# Designing an antibody against a resolvase N-terminal domain protein

The target was a resolvase N-terminal domain protein from Lysobacter. Its binding site spanned helices, strands and loops, mixing hydrophobic patches with charged residues.

Target sequence: MDPFIIPPTDPREPLRIAMYCQTLWADTDFIGYQKTVITDTLRRCADVPPVLSTYIDNGYCANTQIRPDFQRLLLDVAARKIDVIAVCDWGRLATTDADMGQLLRFFYQHDTLVIECKTTPARLVLLAA

Starting antibody Fv: VH: QVQLQQSGPELVRPGVSVKISCKGSGHSFLFRRIHWVRQSHVKSLEWIGVIAPFNGIPNYNQRFKGKATMTVDKSSSTAYLELARLTSEDSAIYYCSRPGSGGLRGRAYWGQGTTLTVSS VL: DIMLTQSPLSLPVSLGDQASISCRSSQGLSDSFGINLLEWYLQKPGQSPKLLIYKASNRASGVPDRFSGSGSGTDFILKISRVEAEDLGVYYCFQTFGLPPTFGGGTKLEIK

Folding the sequences together gives this model.
């Protein structure tokens, strides 16, 4: 299996990546694990790091709107500050296919991609037709 | 600097297929969606579809399913639009673009256009 | 499909005039954050369309401040405060709220 390689970012036009980490129960180790999985995936780009912004909801249910950093992430996406959202797995963003579909529609409308980093290579999370 | 360079004009007979290319500058190519749009005298601007170069998965306007096939070659940073079973109604200028570019600096990039003429 | 209706179809002006171009959508274009997913493009003769305005009111990089976009929901306006020769061409609105995204029919800005 060929390794996933994130292409280098143009220094004059940086790729802006949001790292989103979430746990249902407060768990600093699991947040650390998610950060490691995402940053290891992103390091395989090698030469020019993206502009990385970090969003963490430690101990918040992914099926509610009361995730402070997720709300901040959504506002930053609407402000067109984010090119790519990187998560360990899409379950960090939503707990049902219907909720994830609504999020992906929103991200698509704001020209934002979502990648899952738990696999090698990382996978683009897609809007179902 | 990101530029979209398209292949040259095509003059073809009805019933054949044509493949139009759109070459990007590789640095952010994989992480930005590429749109295809055509412009004719009759219907003006029409959105054909979009492809995510990261994994090569396209989404088509239903009106162009079966007519258009979008692909990407990641190694050459090139997107392709193939048009099948051409008729005179397919005569148009075809553009690749990234309309409504997001981000702090707000950008859109358009290829120079590829004129397709399908002779009657 | 969402229909975008532009008016006028042709807008003759003198250089230095203010110009206003309307785009009306068959459906509201606002997302759940109140963001209007409408863009404005200028196409000069023999050129590709050039992005002027995104999110109804945000100027794209390099676009002069004499261009402004406004409106919400279904009704949108592009204004040019002082028309210059380089502003002549065909203006299109474009919505990305619905699938498929669709263009307006165009408004030609031309000299009287």
């Amino acid at each position: 299996m060929d390794p996933f390689i994130i292409p280098p970012t143009d220094p004059r036009e940086p790729l802006r990546i949001a790292m989103y980490c979430q746990t249902l129960w407060a768990d600093t180790d699991f947040i650390g694990y998610q950060k490691t999985v995402i940053t290891d995936t992103l390091r395989r780009c090698a030469d020019v790091p993206p502009v990385l912004s970090t969003y963490i909801d430690n101990g918040y249910c992914a099926n509610t709107q009361i995730r402070p950093d997720f709300q901040r992430l959504l506002l930053d996406v609407a402000a067109r500050k984010i090119d790519v959202i990187a998560v360990c797995d899409w379950g960090r963003l939503a707990t049902t296919d219907a909720d994830m579909g609504q999020l992906l529609r929103f991200f698509y409308q704001h020209d934002t991609l979502v990648i899952e980093c738990k696999t090698t290579p990382a996978r683009l999370v897609l809007l179902a037709a | 600097q990101v530029q979209l360079q398209q292949s040259g004009p095509e003059l073809v007979r009805p019933g054949v297929s044509v493949k139009i290319s759109c070459k990007g500058s590789g640095h952010s190519f994989l992480f930005r969606r590429i749109h295809w749009v055509r412009q004719s005298h009759v219907k003006s601007l029409e959105w054909i579809g979009v492809i995510a170069p990261f994994n090569g998965i396209p989404n088509y306007n239903q009106r162009f399913k079966g007519k258009a096939t979008m692909t990407v070659d990641k190694s050459s940073s090139t997107a392709y639009l193939e048009l099948a079973r051409l008729t005179s109604e397919d005569s148009a200028i075809y553009y690749c673009s990234r309309p409504g570019s997001g981000g702090l600096r707000g950008r859109a990039y358009w290829g120079q256009g590829t004129t397709l003429t399908v002779s009657s | 499909d969402i229909m975008l209706t532009q008016s006028p179809l042709s807008l003759p002006v003198s250089l230095g005039d203010q110009a206003s171009i309307s785009c009306r959508s068959s459906q509201g274009l606002s997302d759940s954050f109140g963001i209007n997913l409408l863009e404005w493009y200028l196409q000069k003769p023999g050129q590709s369309p050039k992005l002027l305005i995104y999110k109804a009111s945000n100027r794209a990089s390099g676009v002069p401040d004499r261009f402004s976009g406004s409106g919400s929901g279904t009704d949108f306006i592009l204004k040019i405060s002082r028309v210059e020769a380089e502003d002549l061409g065909v203006y299109y609105c474009f919505q990305t709220f619905g699938l498929p995204p669709t263009f307006g029919g165009g408004t030609k800005l031309e000299i009287k």

All structures and binding outcomes here were computed, and none was measured in an experiment. Antibody residues carry H: or L: for the heavy or light chain and are numbered sequentially along each. Unprefixed residues belong to the target. Each mutant was made from the current lead, the best design up to that point.

## CDR-H2

Judged against the starting design, H:Ile57 to Gln improved predicted binding. Both side chains lay against Leu126, so the contacts did not explain the gain, although a polar amide may have suited a partly exposed position. This mutant became the current lead.

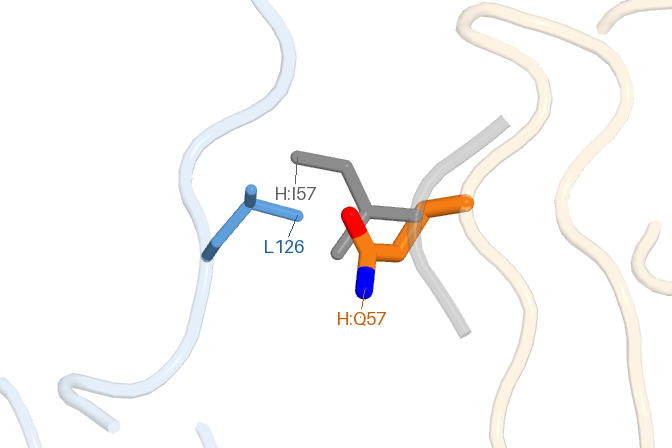
H:Ile57 to Gln beside Leu126, with the old side chain gray, the new one orange and target residues blue. Here and below, any dashes link polar atoms that lie close in one sampled model; some don't hold up in repeat predictions, and the text doesn't count them.

Next came H:Phe54 to Met, which badly hurt predicted binding. The ring had nestled among Ile115, Ala122, Arg123 and Leu124, and the mutant could not be placed reliably on the target. Flexible methionine probably made a poor substitute for a broad, rigid surface.

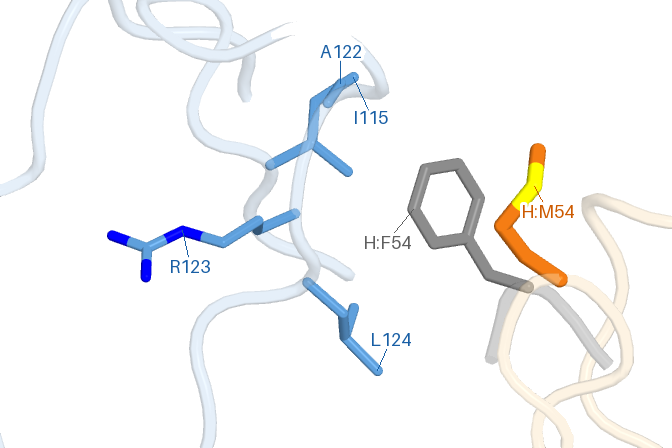
H:Phe54 to Met, overlaid on the earlier pose near Ile115, Ala122, Arg123 and Leu124.

## CDR-H3 and the CDR1 loops

Together, H:Arg105 to Pro, H:Arg107 to Ile and L:Phe33 to Leu were predicted to leave a far poorer binder. Neither arginine had held a stable contact, whereas L:Phe33 had covered Leu74, Leu75 and Phe106. No dependable complex emerged, and any of the swaps could have been responsible.

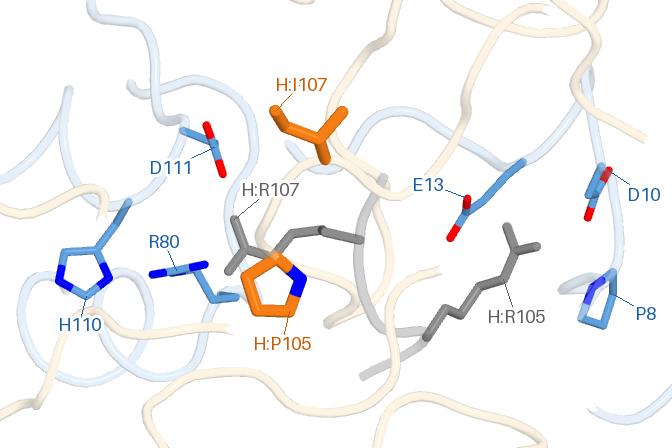
H:Arg105 to Pro and H:Arg107 to Ile, overlaid on the earlier pose near Pro8, Asp10, Glu13, Arg80, His110 and Asp111.

Compared with the current lead, H:Pro99 to Lys, H:Gly103 to Ala and H:Leu104 to Asn conferred better predicted binding. The lysine rested against Asp111, as the proline had. Where glycine had grazed Arg16, alanine formed a backbone hydrogen bond to Glu13, and the asparagine met Thr9 where leucine had lacked a steady partner.

Elsewhere, H:Gln1 reached Pro8 and H:His27 engaged Glu13 and the Pro11 backbone, while L:Leu99 lost contact with the target's Arg105. A closer fit to the target's N-terminal segment may have explained the gain, though no single swap could be credited. All three were carried forward with H:Gln57 in the new current lead.

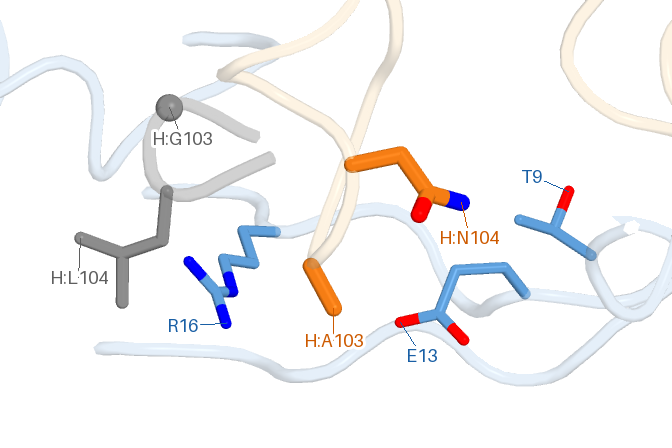
H:Leu104 to Asn and H:Gly103 to Ala near Thr9, Glu13 and Arg16, with the old binder overlaid on the new pose.

The swap H:Gly106 to Phe hurt modelled binding. Glycine had made no lasting contact, and the new ring leaned on Arg80. However, H:Gly102 lost its hydrogen bond to Arg16, while H:Arg105 traded a bond to the Ile82 backbone for one to the Arg80 backbone and approached the positively charged Arg16. The added bulk apparently disturbed its neighbours.

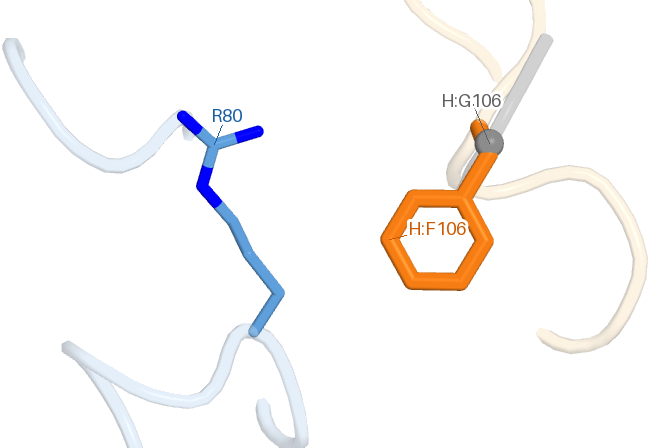
H:Gly106 to Phe beside Arg80.

Combining H:Arg33 to Gln, H:Arg105 to Pro and H:Gly106 to Phe was predicted to give a much weaker binder. Glutamine kept the contact with Leu113 but lost Tyr108 and a hydrogen bond to the Thr112 backbone. In the current lead, H:Arg105 formed a salt bridge with Asp83 and bonded to the backbones of Ile82 and His110, whereas proline only brushed Arg16 and Arg80. The phenylalanine again met Arg80, and the antibody shifted. The lost polar contacts were a plausible cause.

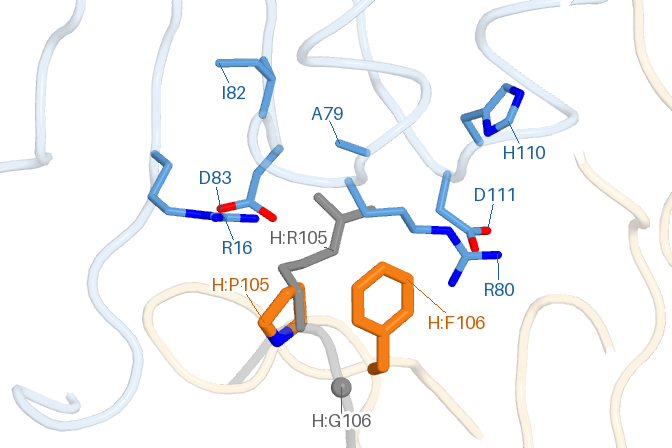
H:Arg105 to Pro and H:Gly106 to Phe near Arg16, Arg80, Ile82, Asp83 and His110.

Relative to the current lead, H:Ser28 to Leu, H:Ala103 to Arg and H:Gly106 to Phe greatly diminished predicted binding. Leucine made fuller contact with Leu15 than serine had, and phenylalanine reached Arg80. The arginine, however, lacked alanine's backbone bond to Glu13, H:His27 let go of Pro11 and Glu13, and H:Arg32 lost its bond to the Asp83 backbone. The extra packing seemingly could not repay those losses.

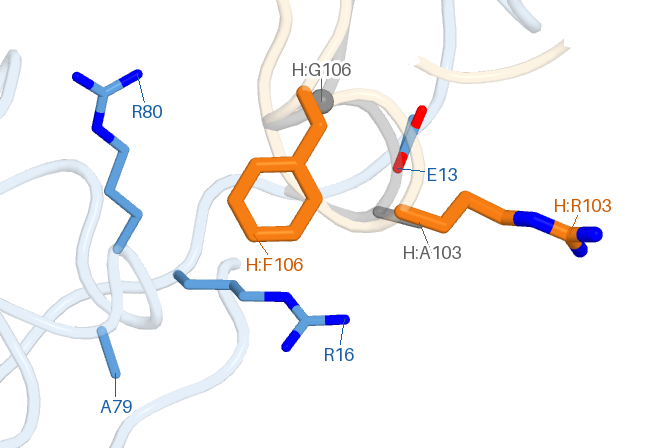
H:Ala103 to Arg and H:Gly106 to Phe near Glu13, Arg16, Ala79 and Arg80.

Taken alone, H:Arg105 to Pro severely hurt predicted binding and left the antibody's placement uncertain. This swap was therefore enough to damage the current lead. Proline offered neither a charge for Asp83 nor hydrogen-bond donors for Ile82 and His110, and its ring may also have constrained the loop.

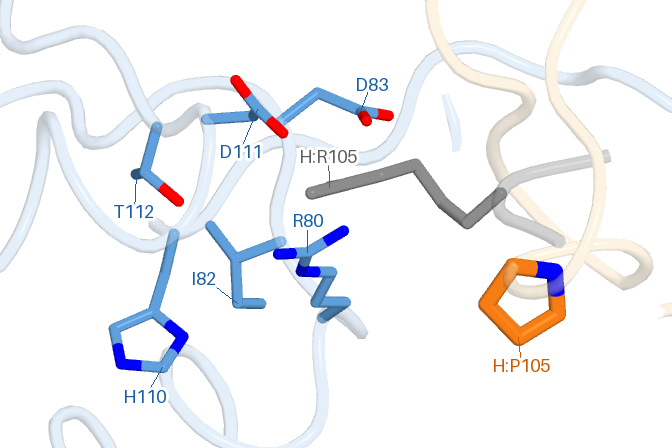
H:Arg105 to Pro among Arg80, Ile82, Asp83, His110, Asp111 and Thr112.

## CDR-H1, CDR-H3 and the light-chain loops

H:Phe31 to Ile was predicted to leave a far poorer binder. The phenylalanine had occupied a hydrophobic patch formed by Leu15, Val84 and Leu113, and the mutant found no well-defined position. Hydrophobicity alone seemed insufficient, perhaps because the smaller, branched isoleucine could not span the patch.

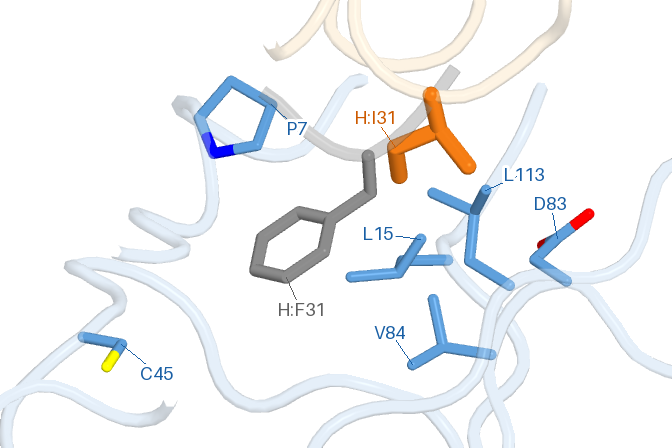
H:Phe31 to Ile near Leu15, Val84 and Leu113.

Set against the current lead, H:Ala103 to Ile, H:Tyr109 to Trp and L:Leu99 to Ile sharply reduced computed binding. The alanine had bonded through its backbone to Glu13, the tyrosine had skimmed Thr9, and the leucine had rested on Tyr108. Added bulk or altered branching might have spoiled the fit, but the complex was too uncertain to show how, and the swaps were not tested separately.

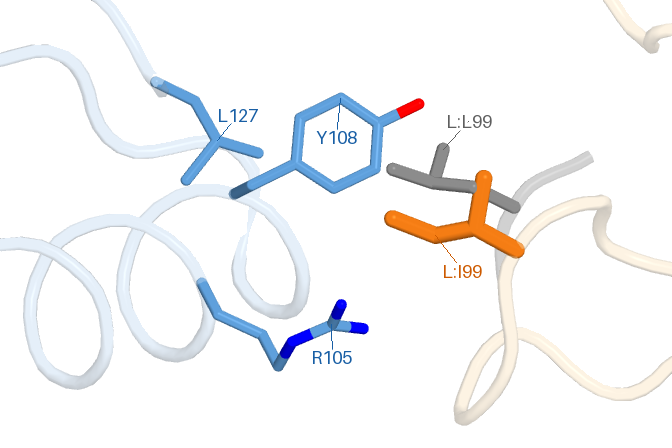
L:Leu99 to Ile near the target's Arg105, Tyr108 and Leu127.

Another mutant combined L:Ser32 to Val, L:Leu37 to His and L:Lys55 to Trp, and predicted binding suffered greatly. Valine lost serine's faint touch on Phe106, while histidine kept Gln109 and added a hydrogen bond to His110. Tryptophan covered Ala78, Ala79 and Arg80 but gave up lysine's bond to the Ala78 backbone. The antibody moved, gaining some polar contacts but losing those of H:Gln1 with Pro8, H:His27 with Pro11 and H:Ala103 with Glu13. Local gains apparently came at the expense of the wider fit.

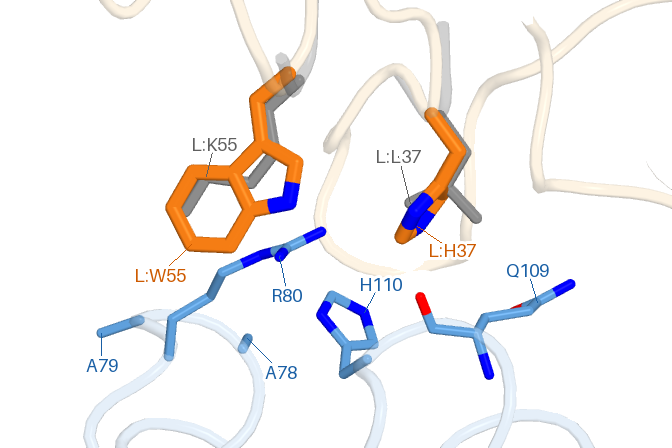
L:Lys55 to Trp and L:Leu37 to His near Ala78, Ala79, Arg80, Gln109 and His110.

With H:Arg32 to Tyr, the antibody was predicted to bind far more weakly. Arginine had lain against Asp83 and hydrogen-bonded to the backbones of Asp83 and Asp111. The mutant yielded no trustworthy arrangement, probably because a stiff ring with one hydroxyl could not bridge those backbone groups.

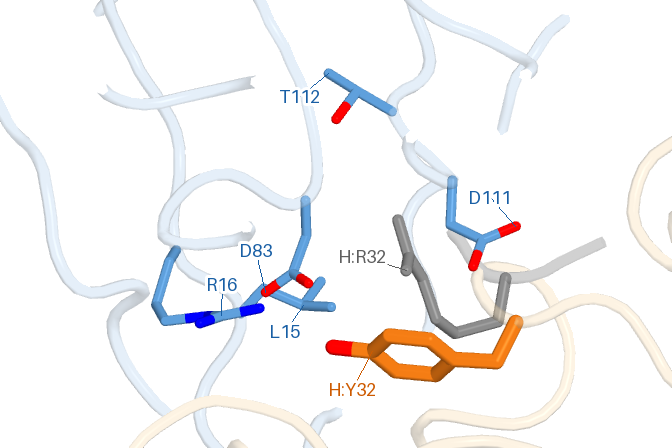
H:Arg32 to Tyr near Leu15, Arg16, Asp83, Asp111 and Thr112.

## Along CDR-H3 and across to CDR-L1

Judged against the current lead, H:Ser101 to Leu conferred much weaker predicted binding. Serine had only lightly touched Glu13, Leu15 and Asp83, yet the mutant had no reliable bound position. A larger, nonpolar side chain may have been hard to accommodate beside two acidic residues.

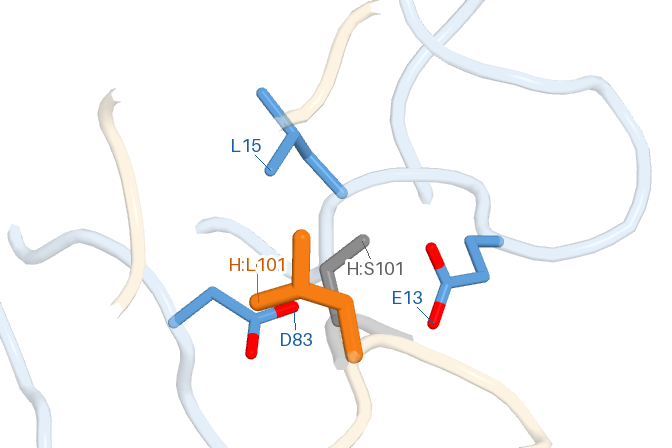
H:Ser101 to Leu near Glu13, Leu15 and Asp83.

As for H:Tyr109 to His, it badly hurt modelled binding. Tyrosine had made only glancing contact with Thr9, and histidine held no steady contact, a difference too small to explain the result. The effect may have been indirect: although H:Ser28 gained Leu15, H:Gln1 and H:His27 lost contacts with the target's N-terminal segment, and H:Lys99 drew near the like-charged Arg80.

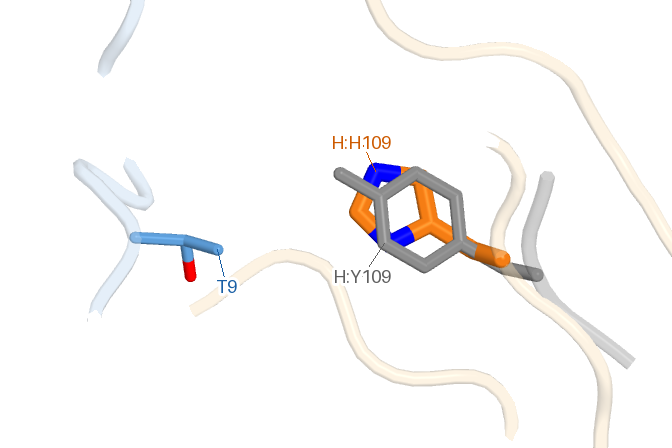
H:Tyr109 to His beside Thr9.

H:Gly102 to Leu, H:Asn104 to Lys and L:Asp31 to Asn were together predicted to make a much poorer binder. The glycine backbone had bonded to Arg16 and Asp83, H:Asn104 had touched Thr9, and L:Asp31 had bonded to His110. No clear binding geometry remained. Crowding at the glycine position was one possible cause, but the other swaps could not be excluded.

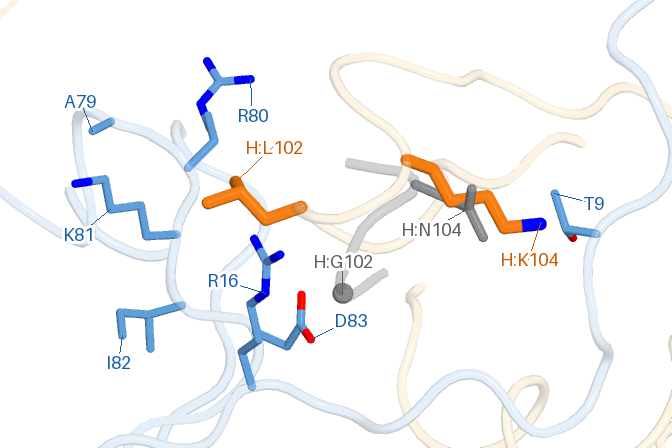
H:Gly102 to Leu and H:Asn104 to Lys, overlaid on the earlier pose near Thr9, Arg16, Arg80 and Asp83.

Compared with the current lead, H:Arg105 to Asn greatly diminished predicted binding. Asparagine stayed against Arg80 and bonded to its backbone, but the links to Asp83, Ile82 and His110 disappeared, and the antibody changed position. Together with the proline result, this suggested that arginine's reach and charge mattered, despite its closeness to Arg80.

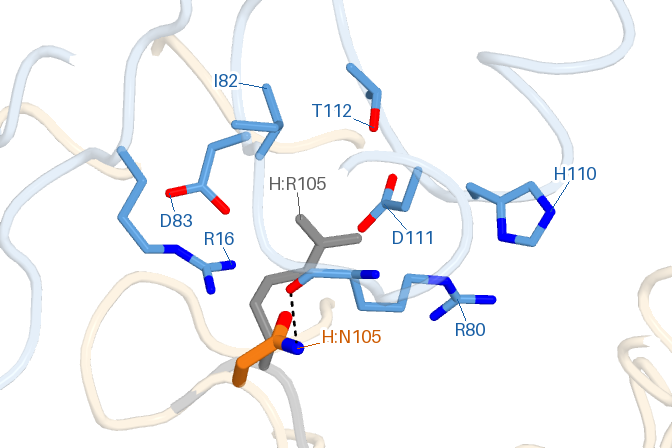
H:Arg105 to Asn near Arg16, Arg80, Ile82, Asp83 and His110.

## The whole interface

The best design carried H:Ile57 to Gln, H:Pro99 to Lys, H:Gly103 to Ala and H:Leu104 to Asn. It was predicted to bind far better than the starting antibody, and its interface was modelled with confidence.

Final sequence: VH: QVQLQQSGPELVRPGVSVKISCKGSGHSFLFRRIHWVRQSHVKSLEWIGVIAPFNGQPNYNQRFKGKATMTVDKSSSTAYLELARLTSEDSAIYYCSRKGSGANRGRAYWGQGTTLTVSS VL: DIMLTQSPLSLPVSLGDQASISCRSSQGLSDSFGINLLEWYLQKPGQSPKLLIYKASNRASGVPDRFSGSGSGTDFILKISRVEAEDLGVYYCFQTFGLPPTFGGGTKLEIK

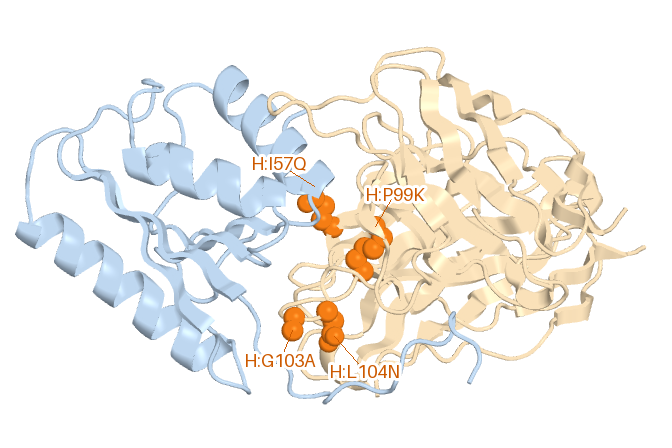
The final complex, with the target pale blue, the antibody pale orange and the side chains that differ from the start as orange spheres.

The predictions favored aromatic rings on two largely hydrophobic patches: H:Phe31 against Leu15, Val84 and Leu113, and H:Phe54 against Ile115 and Ala122 through Leu124. They also favored long, positively charged hydrogen-bond donors, H:Arg32 and H:Arg105, at Asp83 and nearby backbone groups. Glutamine was preferred to isoleucine at H:57, serine to leucine at H:101, and tyrosine to histidine at H:109, while H:Lys99, H:Ala103 and H:Asn104 were favored as a set.

H:Arg33 and H:Gly102 added hydrogen bonds, and L:Asp31, L:Phe33, L:Leu37 and L:Lys55 lined the target's helices, although none was tested alone. The predictions argued against replacing the heavy-chain aromatic and arginine anchors or adding hydrophobic bulk at H:101 and H:106. New packing was generally a poor trade when it cost existing backbone hydrogen bonds or the hold on the target's N-terminal segment.